Interviewer: What is the target, and where does the binder sit?

Designer: It is a bacterial PRC-barrel domain-containing protein. A nanobody is modelled against a hydrophobic patch of strands and helix, bordered by charged loops. All structures and changes in binding here are predictions, not measurements.

Interviewer: The target sequence is: MSDYKLDGNYLRDRRGIKIGRIDGKYIRDGKSTIVGRIDDKYIRDSHGIKIADFDGTYIKDKRGVKIGTIDDVHKSINGVGGISLVALWILFVR

The starting nanobody, numbered sequentially rather than by an antibody scheme, is: QVQLVESGGGLVQAEGSLRLSCLVSGDYSDLAGMGWYRQAPGKQREFVARITYIDLARYADSVRGRFTISKDNSKKTLYLQMGSLQPEDTAVYYCRLALTGSYWGQGTQVTVSS

Predicted structure:
């Protein structure tokens, strides 16, 4: 079912490779490069520009278009989380 | 309302190359959540490639090393560069956008002859 797993703060693909990491309010790729940031309800790119928001259920892009729900995230990533899990989904999985 | 229009298909000989394009129009803000699928006659539609917000590409095993997915946000276009084409790649290729469901284009035919 899920192609990805959140193992601690590491996002792993189905081969077990660490492709992403939650680092506080930063989201990093497999080379530890910052690829995203989290600011309250907002998910931002590495430069701080909003790319999405999350209200607990719905994920909307910067234009307000629904791009998914928390259920879509859980179908793709096996793991527990709120906005950090949504950020991983937006950046690495969606 | 989002609309996807594929183009670039055609007839090509084995070992040849084609570049597919998917022009996206409508109410969206990025090309993330997009990918390519294909359907050969009498078979189910199958995953080919997907690209993420950070340009992380994923491929079906059958096309890895031969196909390259990319996107150009300024042109609102998703691409699939297909190389080393084989008759088994013959199919209708579909562009997909995942929002709160799936949007599909109408497809573009790729025919690879021996």
């Amino acid at each position: 079912m899920s192609d990805y797993k959140l193992d601690g703060n590491y996002l792993r693909d189905r081969r077990g490779i660490k492709i992403g990491r939650i680092d506080g309010k930063y989201i990093r790729d497999g080379k530890s490069t910052i690829v995203g940031r989290i600011d309250d309800k907002y998910i931002r790119d590495s430069h701080g520009i909003k790319i999405a928001d999350f209200d607990g259920t719905y994920i909307k892009d910067k234009r307000g278009v629904k791009i998914g729900t928390i259920d879509d995230v859980h179908k793709s990533i096996n793991g527990v989380g709120g906005i950090s899990l949504v950020a991983l989904w937006i950046l690495f999985v969606r | 309302q989002v609309q996807l229009v594929e183009s670039g298909g055609g007839l090509v000989q084995a070992e040849g190359s084609l570049r597919l394009s998917c022009l996206v129009s409508g109410d969206y803000s990025d090309l993330a959540g997009m990918g390519w699928y294909r359907q050969a006659p009498g078979k189910q539609r199958e995953f080919v490639a997907r690209i993420t917000y950070i340009d992380l590409a994923r491929y079906a095993d059958s096309v890895r090393g031969r196909f390259t997915i990319s996107k150009d946000n300024s042109k609102k276009t998703l691409y699939l560069q297909m190389g080393s084409l084989q008759p088994e790649d013959t199919a209708v290729y579909y562009c997909r956008l995942a929002l709160t469901g799936s949007y599909w284009g109408q497809g573009t035919q790729v025919t690879v002859s021996s």

In CDR1, Ala32's backbone hydrogen-bonds to target Arg94; in CDR3, Thr100 rests against target Lys66. Do Ala32 to Asp and Thr100 to Val strengthen binding?

Designer: No, predicted binding about matches the start, which remains our reference, the best design so far. Val100 adds a backbone hydrogen bond with target Lys66 and contacts Gly68 and Thr69. Asp32 only grazes Arg94, and CDR1 loses its bonds to target Asp61 and the Arg63 side chain, perhaps cancelling the gain.

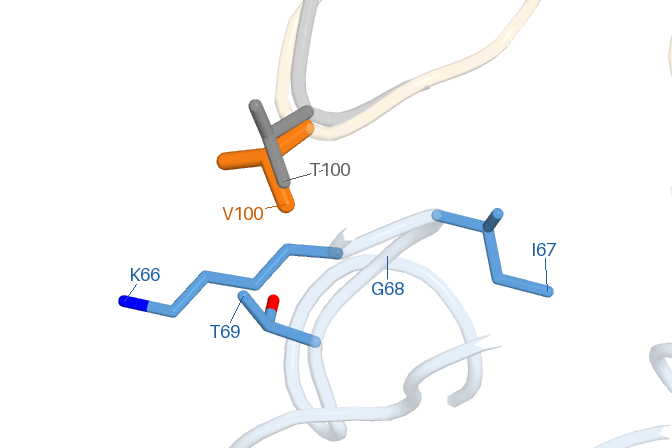
Thr100 to Val beside target Lys66 to Thr69, with the old side chain gray, the new orange and target residues blue. Throughout, dashed lines are the polar contacts of just the one model drawn; a bond that most other predictions lack is treated as absent in the text.

Interviewer: Arg58 in CDR2 hydrogen-bonds to target Tyr4 and lies near target Arg14. Should I worry about Arg58 to Val with Thr100 to Val?

Designer: No, predicted binding improves, and this becomes the reference. Val58 just brushes Tyr4, while Val100 still meets target Lys66. Removing repulsion between the arginines may help, though neither replacement is tested alone.

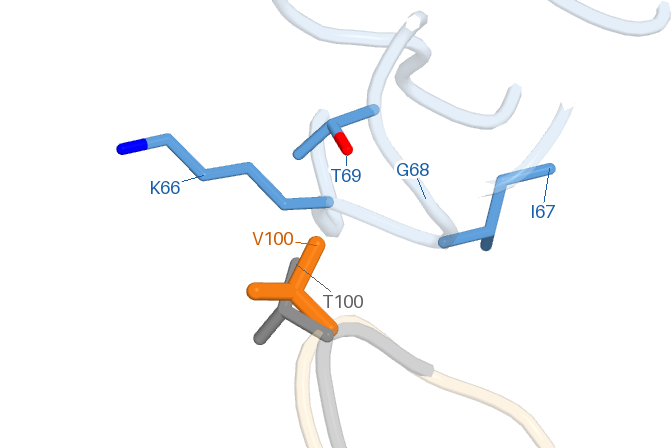
Thr100 to Val beside target Lys66, Ile67, Gly68 and Thr69.

Interviewer: Asp27 forms a salt bridge with target Arg63, and Ala98 grazes target Arg94. Will Asp27 to Gln with Ala98 to Glu bind worse?

Designer: Yes, far worse in the prediction. The binder shifts, and neither new residue holds a contact. Losing the bridge could matter, as could adding negative charge to CDR3.

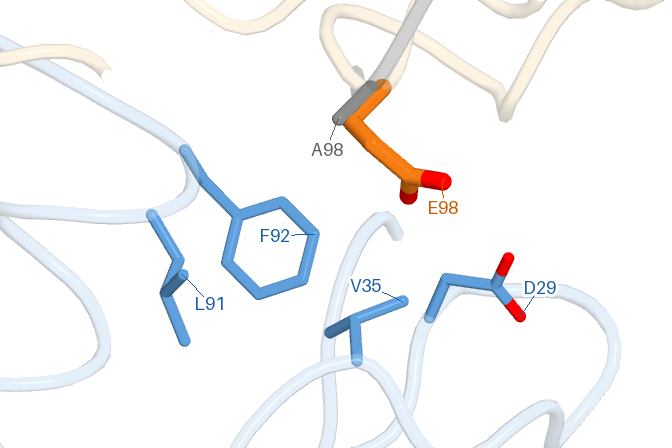
Ala98 to Glu, with the old binder overlaid on the new pose, and target Asp29, Val35, Leu91 and Phe92.

Interviewer: Gly33 lightly touches target Arg94, and Leu56 target Phe92. Do Gly33 to Pro and Leu56 to Asp bring stronger binding?

Designer: No, predicted binding weakens sharply, with no reliable placement of the binder. Proline may restrict the backbone, and aspartate may suit the hydrophobic surroundings poorly.

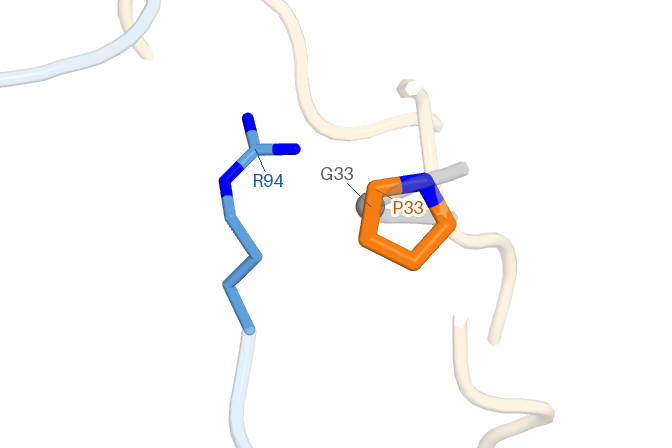
Gly33 to Pro beside target Arg94.

Interviewer: Arg50 hydrogen-bonds to target Tyr4 and the Val93 backbone. I'm worried about Arg50 to Ile, plus Gly33 to Ser beside target Arg94. Should I be?

Designer: Yes, binding is predicted to worsen greatly, and the binder's position becomes uncertain. Isoleucine's side chain cannot make those hydrogen bonds, but serine may share the blame.

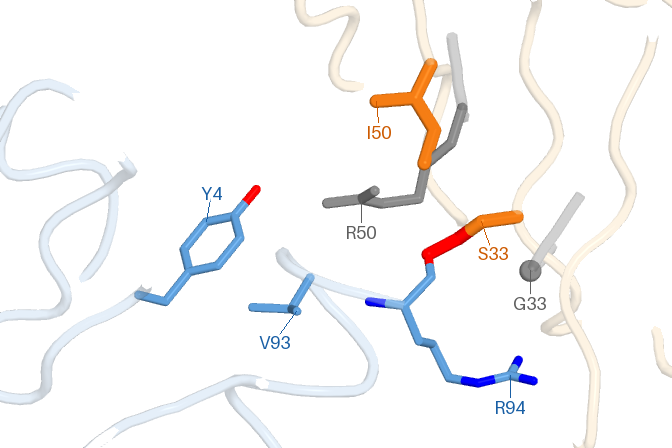
Arg50 to Ile and Gly33 to Ser with target Tyr4, Val93 and Arg94.

Interviewer: Leu99 skims target Ile67 and Arg94, while Val100 leans on Lys66. Will Leu99 to Ser with Val100 to Gly bind worse?

Designer: Yes, it is predicted to, despite a new salt bridge from binder Asp30 to Arg94. Ser99 holds no contact and Gly100 makes only faint ones, suggesting that lost nonpolar bulk matters.

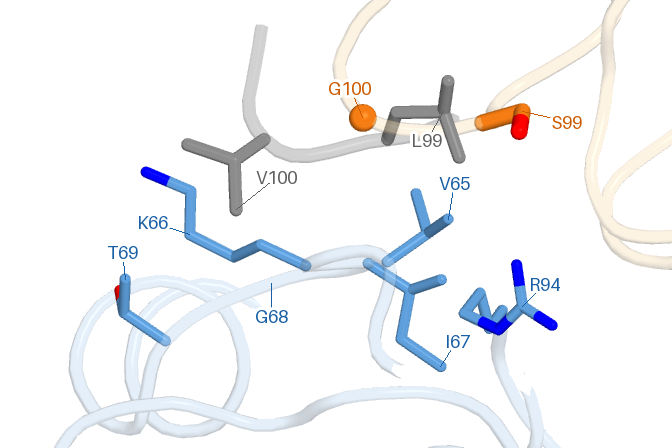
Leu99 to Ser and Val100 to Gly with target Val65 to Thr69 and Arg94.

Interviewer: Tyr28 grazes target Arg63; Ile54 nestles against target Val35, Leu91 and Phe92. Do Tyr28 to Glu and Ile54 to Trp tighten binding?

Designer: No, computed binding is much weaker, without a trustworthy pose. Tryptophan may be too large for that patch, though the glutamate could also hurt.

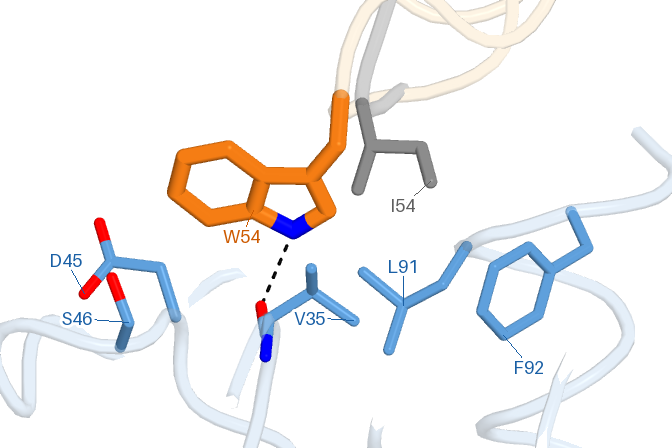
Ile54 to Trp among target Val35, Asp45, Leu91 and Phe92.

Interviewer: Gly33 brushes target Arg94, and Leu97 has no lasting contact. Could Gly33 to Asn with Leu97 to Phe wreck binding?

Designer: Yes, a large loss is predicted. Yet Asn33 presses against Arg94 and hydrogen-bonds to its backbone, while Phe97 still holds no contact. The contacts don't explain this result.

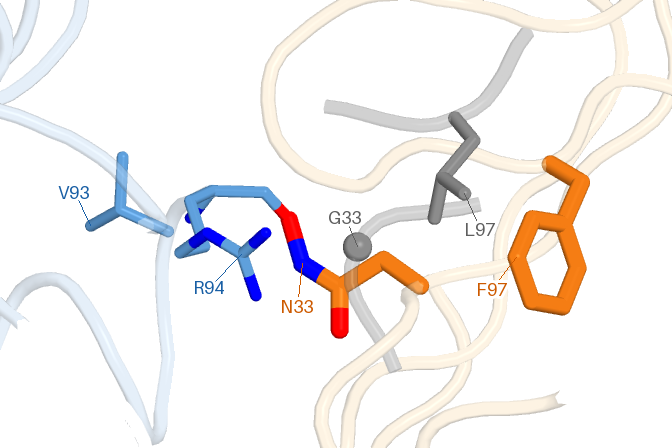
Gly33 to Asn and Leu97 to Phe with target Val93 and Arg94.

Interviewer: Tyr28 skims target Arg63, and Leu99 target Ile67 and Arg94. Is Tyr28 to Phe with Leu99 to Met going to bind worse?

Designer: No, about equally in the model, so the reference stays. Phe28 keeps its light contact, and Met99 adds faint ones with target Val65 and Lys66. Both probably preserve enough of the original chemistry.

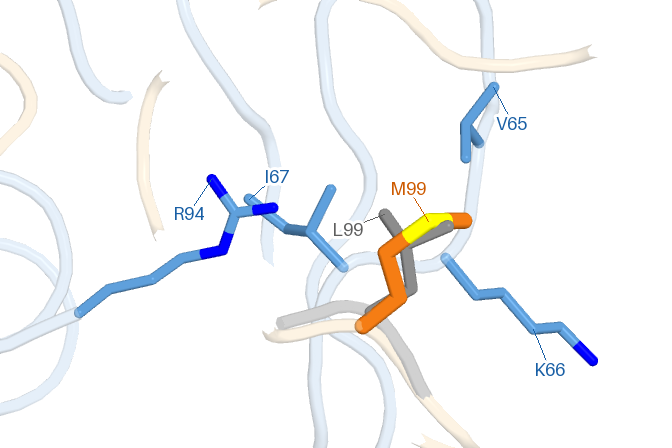
Leu99 to Met beside target Val65, Lys66, Ile67 and Arg94.

Interviewer: Val58 just reaches target Tyr4, and Ala98 target Arg94. Do Val58 to Ile and Ala98 to Leu improve binding?

Designer: No, predicted binding weakens. Both contacts stay marginal, and Ile58 also brushes target Phe92. The extra bulk apparently finds no useful fit.

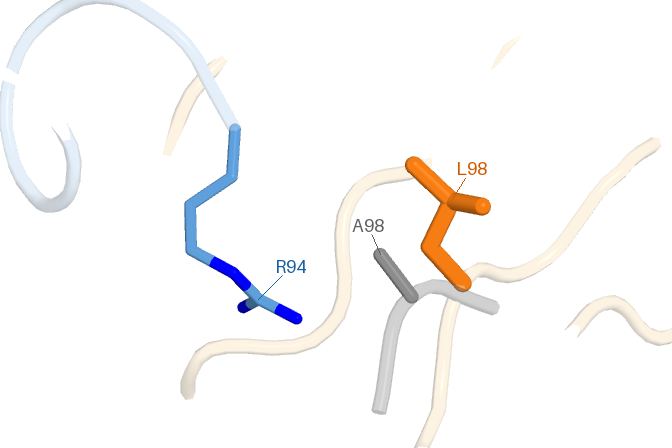
Ala98 to Leu beside target Arg94.

Interviewer: Should I fear Tyr28 to Glu, beside target Arg63, with Ile54 to Tyr, against target Val35, Leu91 and Phe92?

Designer: Yes, predicted binding falls steeply, and no dependable pose emerges. Again, either an oversized ring at 54 or the acid at 28 could be responsible.

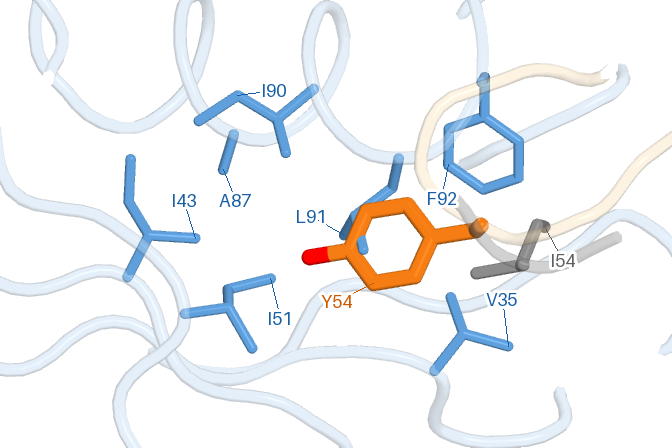
Ile54 to Tyr, overlaid on the earlier pose, with target Val35, Ile51, Leu91 and Phe92.

Interviewer: Asp27 pairs with target Arg63, and Arg50 bonds to target Tyr4 and Val93. Will Asp27 to Thr with Arg50 to Gln bind worse?

Designer: No, predicted binding is similar, and the reference stays. Thr27 only grazes Arg63, while Gln50 hydrogen-bonds to the target backbone at Val93 and Arg94. The bridge seems dispensable here, and hydrogen bonding at 50 may matter more than charge.

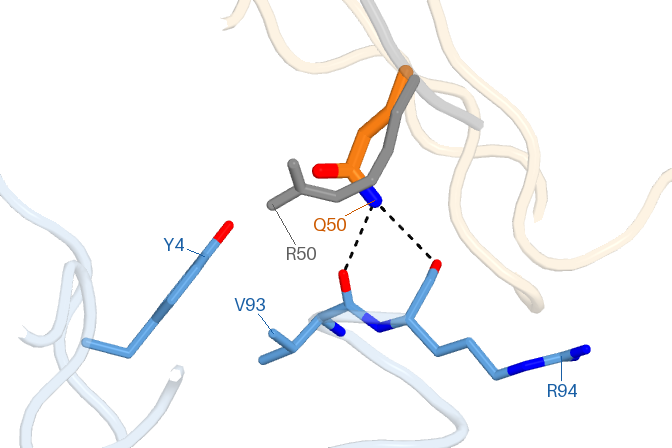
Arg50 to Gln with target Tyr4, Val93 and Arg94.

Interviewer: Thr52 hydrogen-bonds to target Leu91's backbone and touches Phe92. Does Thr52 to Tyr strengthen binding, together with Arg50 to Val beside target Tyr4 and Val93?

Designer: No, modelled binding is far weaker, with no convincing placement. Two hydrogen bonds to the target backbone are probably lost, and tyrosine may crowd the surface.

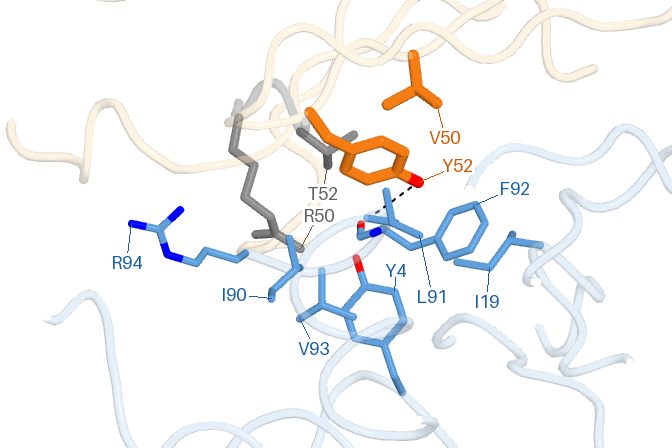
Thr52 to Tyr and Arg50 to Val with target Tyr4, Ile19 and Ile90 to Arg94.

Interviewer: Ala32 and Ala98 both graze target Arg94. I'm worried Ala32 to Asp with Ala98 to Lys might wreck binding. Should I be?

Designer: No, they are expected to enhance it, and this becomes the reference. Lys98 forms a salt bridge with target Asp72 and a backbone hydrogen bond to Arg94, which Asp32 only brushes. Binder Tyr28 gains contact with target Val65, while Asp27 and Ser29 lose their bonds to target Arg63 and Asp61. The new charge pair plausibly helps, though it isn't isolated.

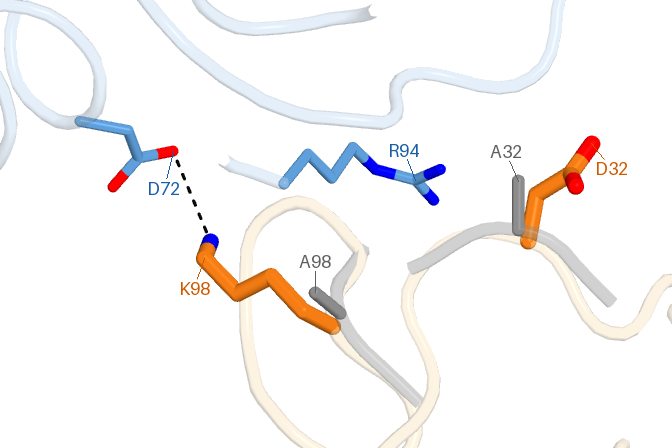
Ala98 to Lys and Ala32 to Asp with target Asp72 and Arg94.

Interviewer: Tyr28 now lies against target Arg63 and Val65; Leu56 skims target Ile19 and Phe92. Will Tyr28 to Asp with Leu56 to Val bind worse?

Designer: Yes, much worse by prediction. Asp28 keeps only Arg63, Val56 loses contact, and Lys98's bridge breaks, although binder Asp30 gains one with target Lys62. The shorter side chains may cover nonpolar surface too poorly.

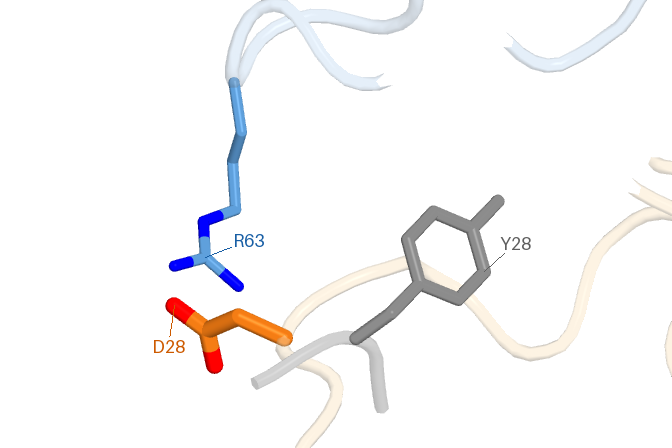
Tyr28 to Asp beside target Arg63, with the old binder overlaid on the new pose.

Interviewer: Arg50 still bonds to target Tyr4 and Val93, and Ile54 meets target Val35, Leu91 and Phe92. Do Arg50 to Tyr and Ile54 to Tyr bring stronger binding?

Designer: No, predicted binding drops greatly, leaving the pose unresolved. The rings may crowd CDR2's interface and disrupt its hydrogen bonds.

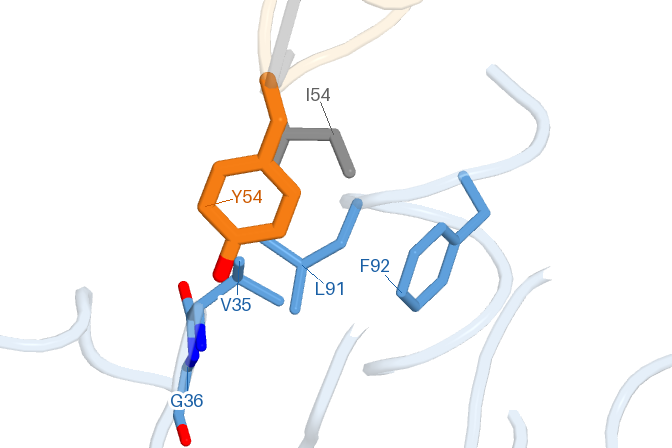
Ile54 to Tyr, overlaid on the earlier pose, with target Val35, Gly36, Leu91 and Phe92.

Interviewer: Ile54 occupies that same patch, and Gly101 has no stable contact. Should Ile54 to Val with Gly101 to Arg worry me?

Designer: No, predicted binding improves, making this the reference. Val54 keeps all three contacts and adds a backbone hydrogen bond with target Leu91, while binder Leu56 settles against target Ile19. The smaller residue may let CDR2 sit closer. Arg101 holds no contact, but could contribute indirectly.

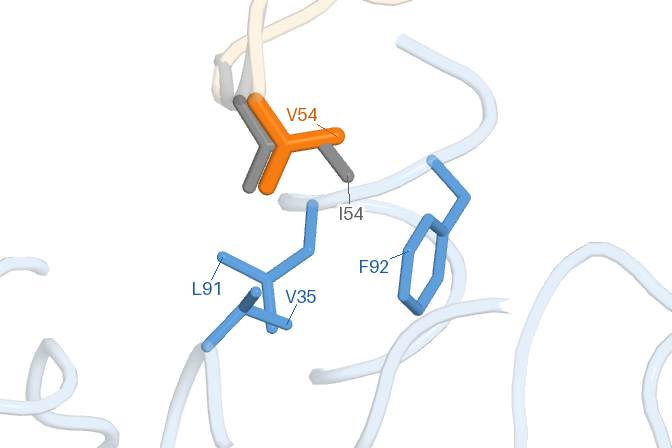
Ile54 to Val against target Val35, Leu91 and Phe92.

Interviewer: Lys98 engages target Asp72 and Arg94, and Val100 target Lys66 and Gly68. Will Lys98 to Ala with Val100 to Ser bind worse?

Designer: Yes, far worse in the model. Ala98 loses both interactions, Ser100 merely brushes Lys66, and binder Tyr28 leaves target Val65. Lost charge pairing and packing may both contribute.

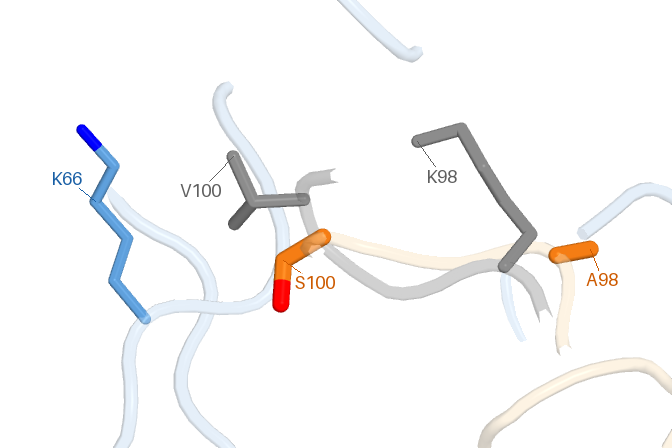
Val100 to Ser and Lys98 to Ala with target Lys66, the old binder overlaid on the new pose.

Interviewer: Which design is best overall?

Designer: The one carrying Asp32, Val54, Val58, Lys98, Val100 and Arg101. It is predicted to bind far better than the start, with a confidently modelled interface: QVQLVESGGGLVQAEGSLRLSCLVSGDYSDLDGMGWYRQAPGKQREFVARITYVDLAVYADSVRGRFTISKDNSKKTLYLQMGSLQPEDTAVYYCRLKLVRSYWGQGTQVTVSS

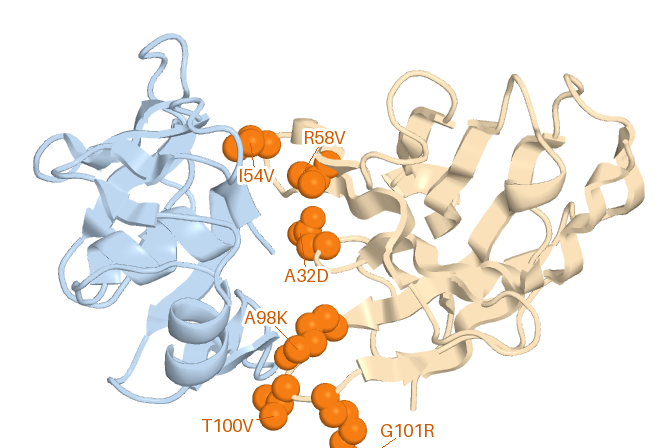
The final complex, with the target pale blue, the binder pale orange and changed side chains as orange spheres.

Interviewer: What does this target want from a binder?

Designer: The predictions favor a compact hydrophobic residue at 54 against target Val35, Leu91 and Phe92, supported by binder Thr52, Tyr53 and Leu56, and a flexible hydrogen-bond donor at 50 for the target's Val93 backbone. In CDR3, they favor lysine at 98 facing target Asp72, and nonpolar residues at 99 and 100 along target Lys66 to Gly68. An aromatic at 28 and a small neutral residue at 58 also suit.

They disfavor large rings at 50, 52 or 54, aliphatic residues at 50, acids at 28 or 98, and replacing Gly33. Because the replacements come in pairs, each preference remains an inference.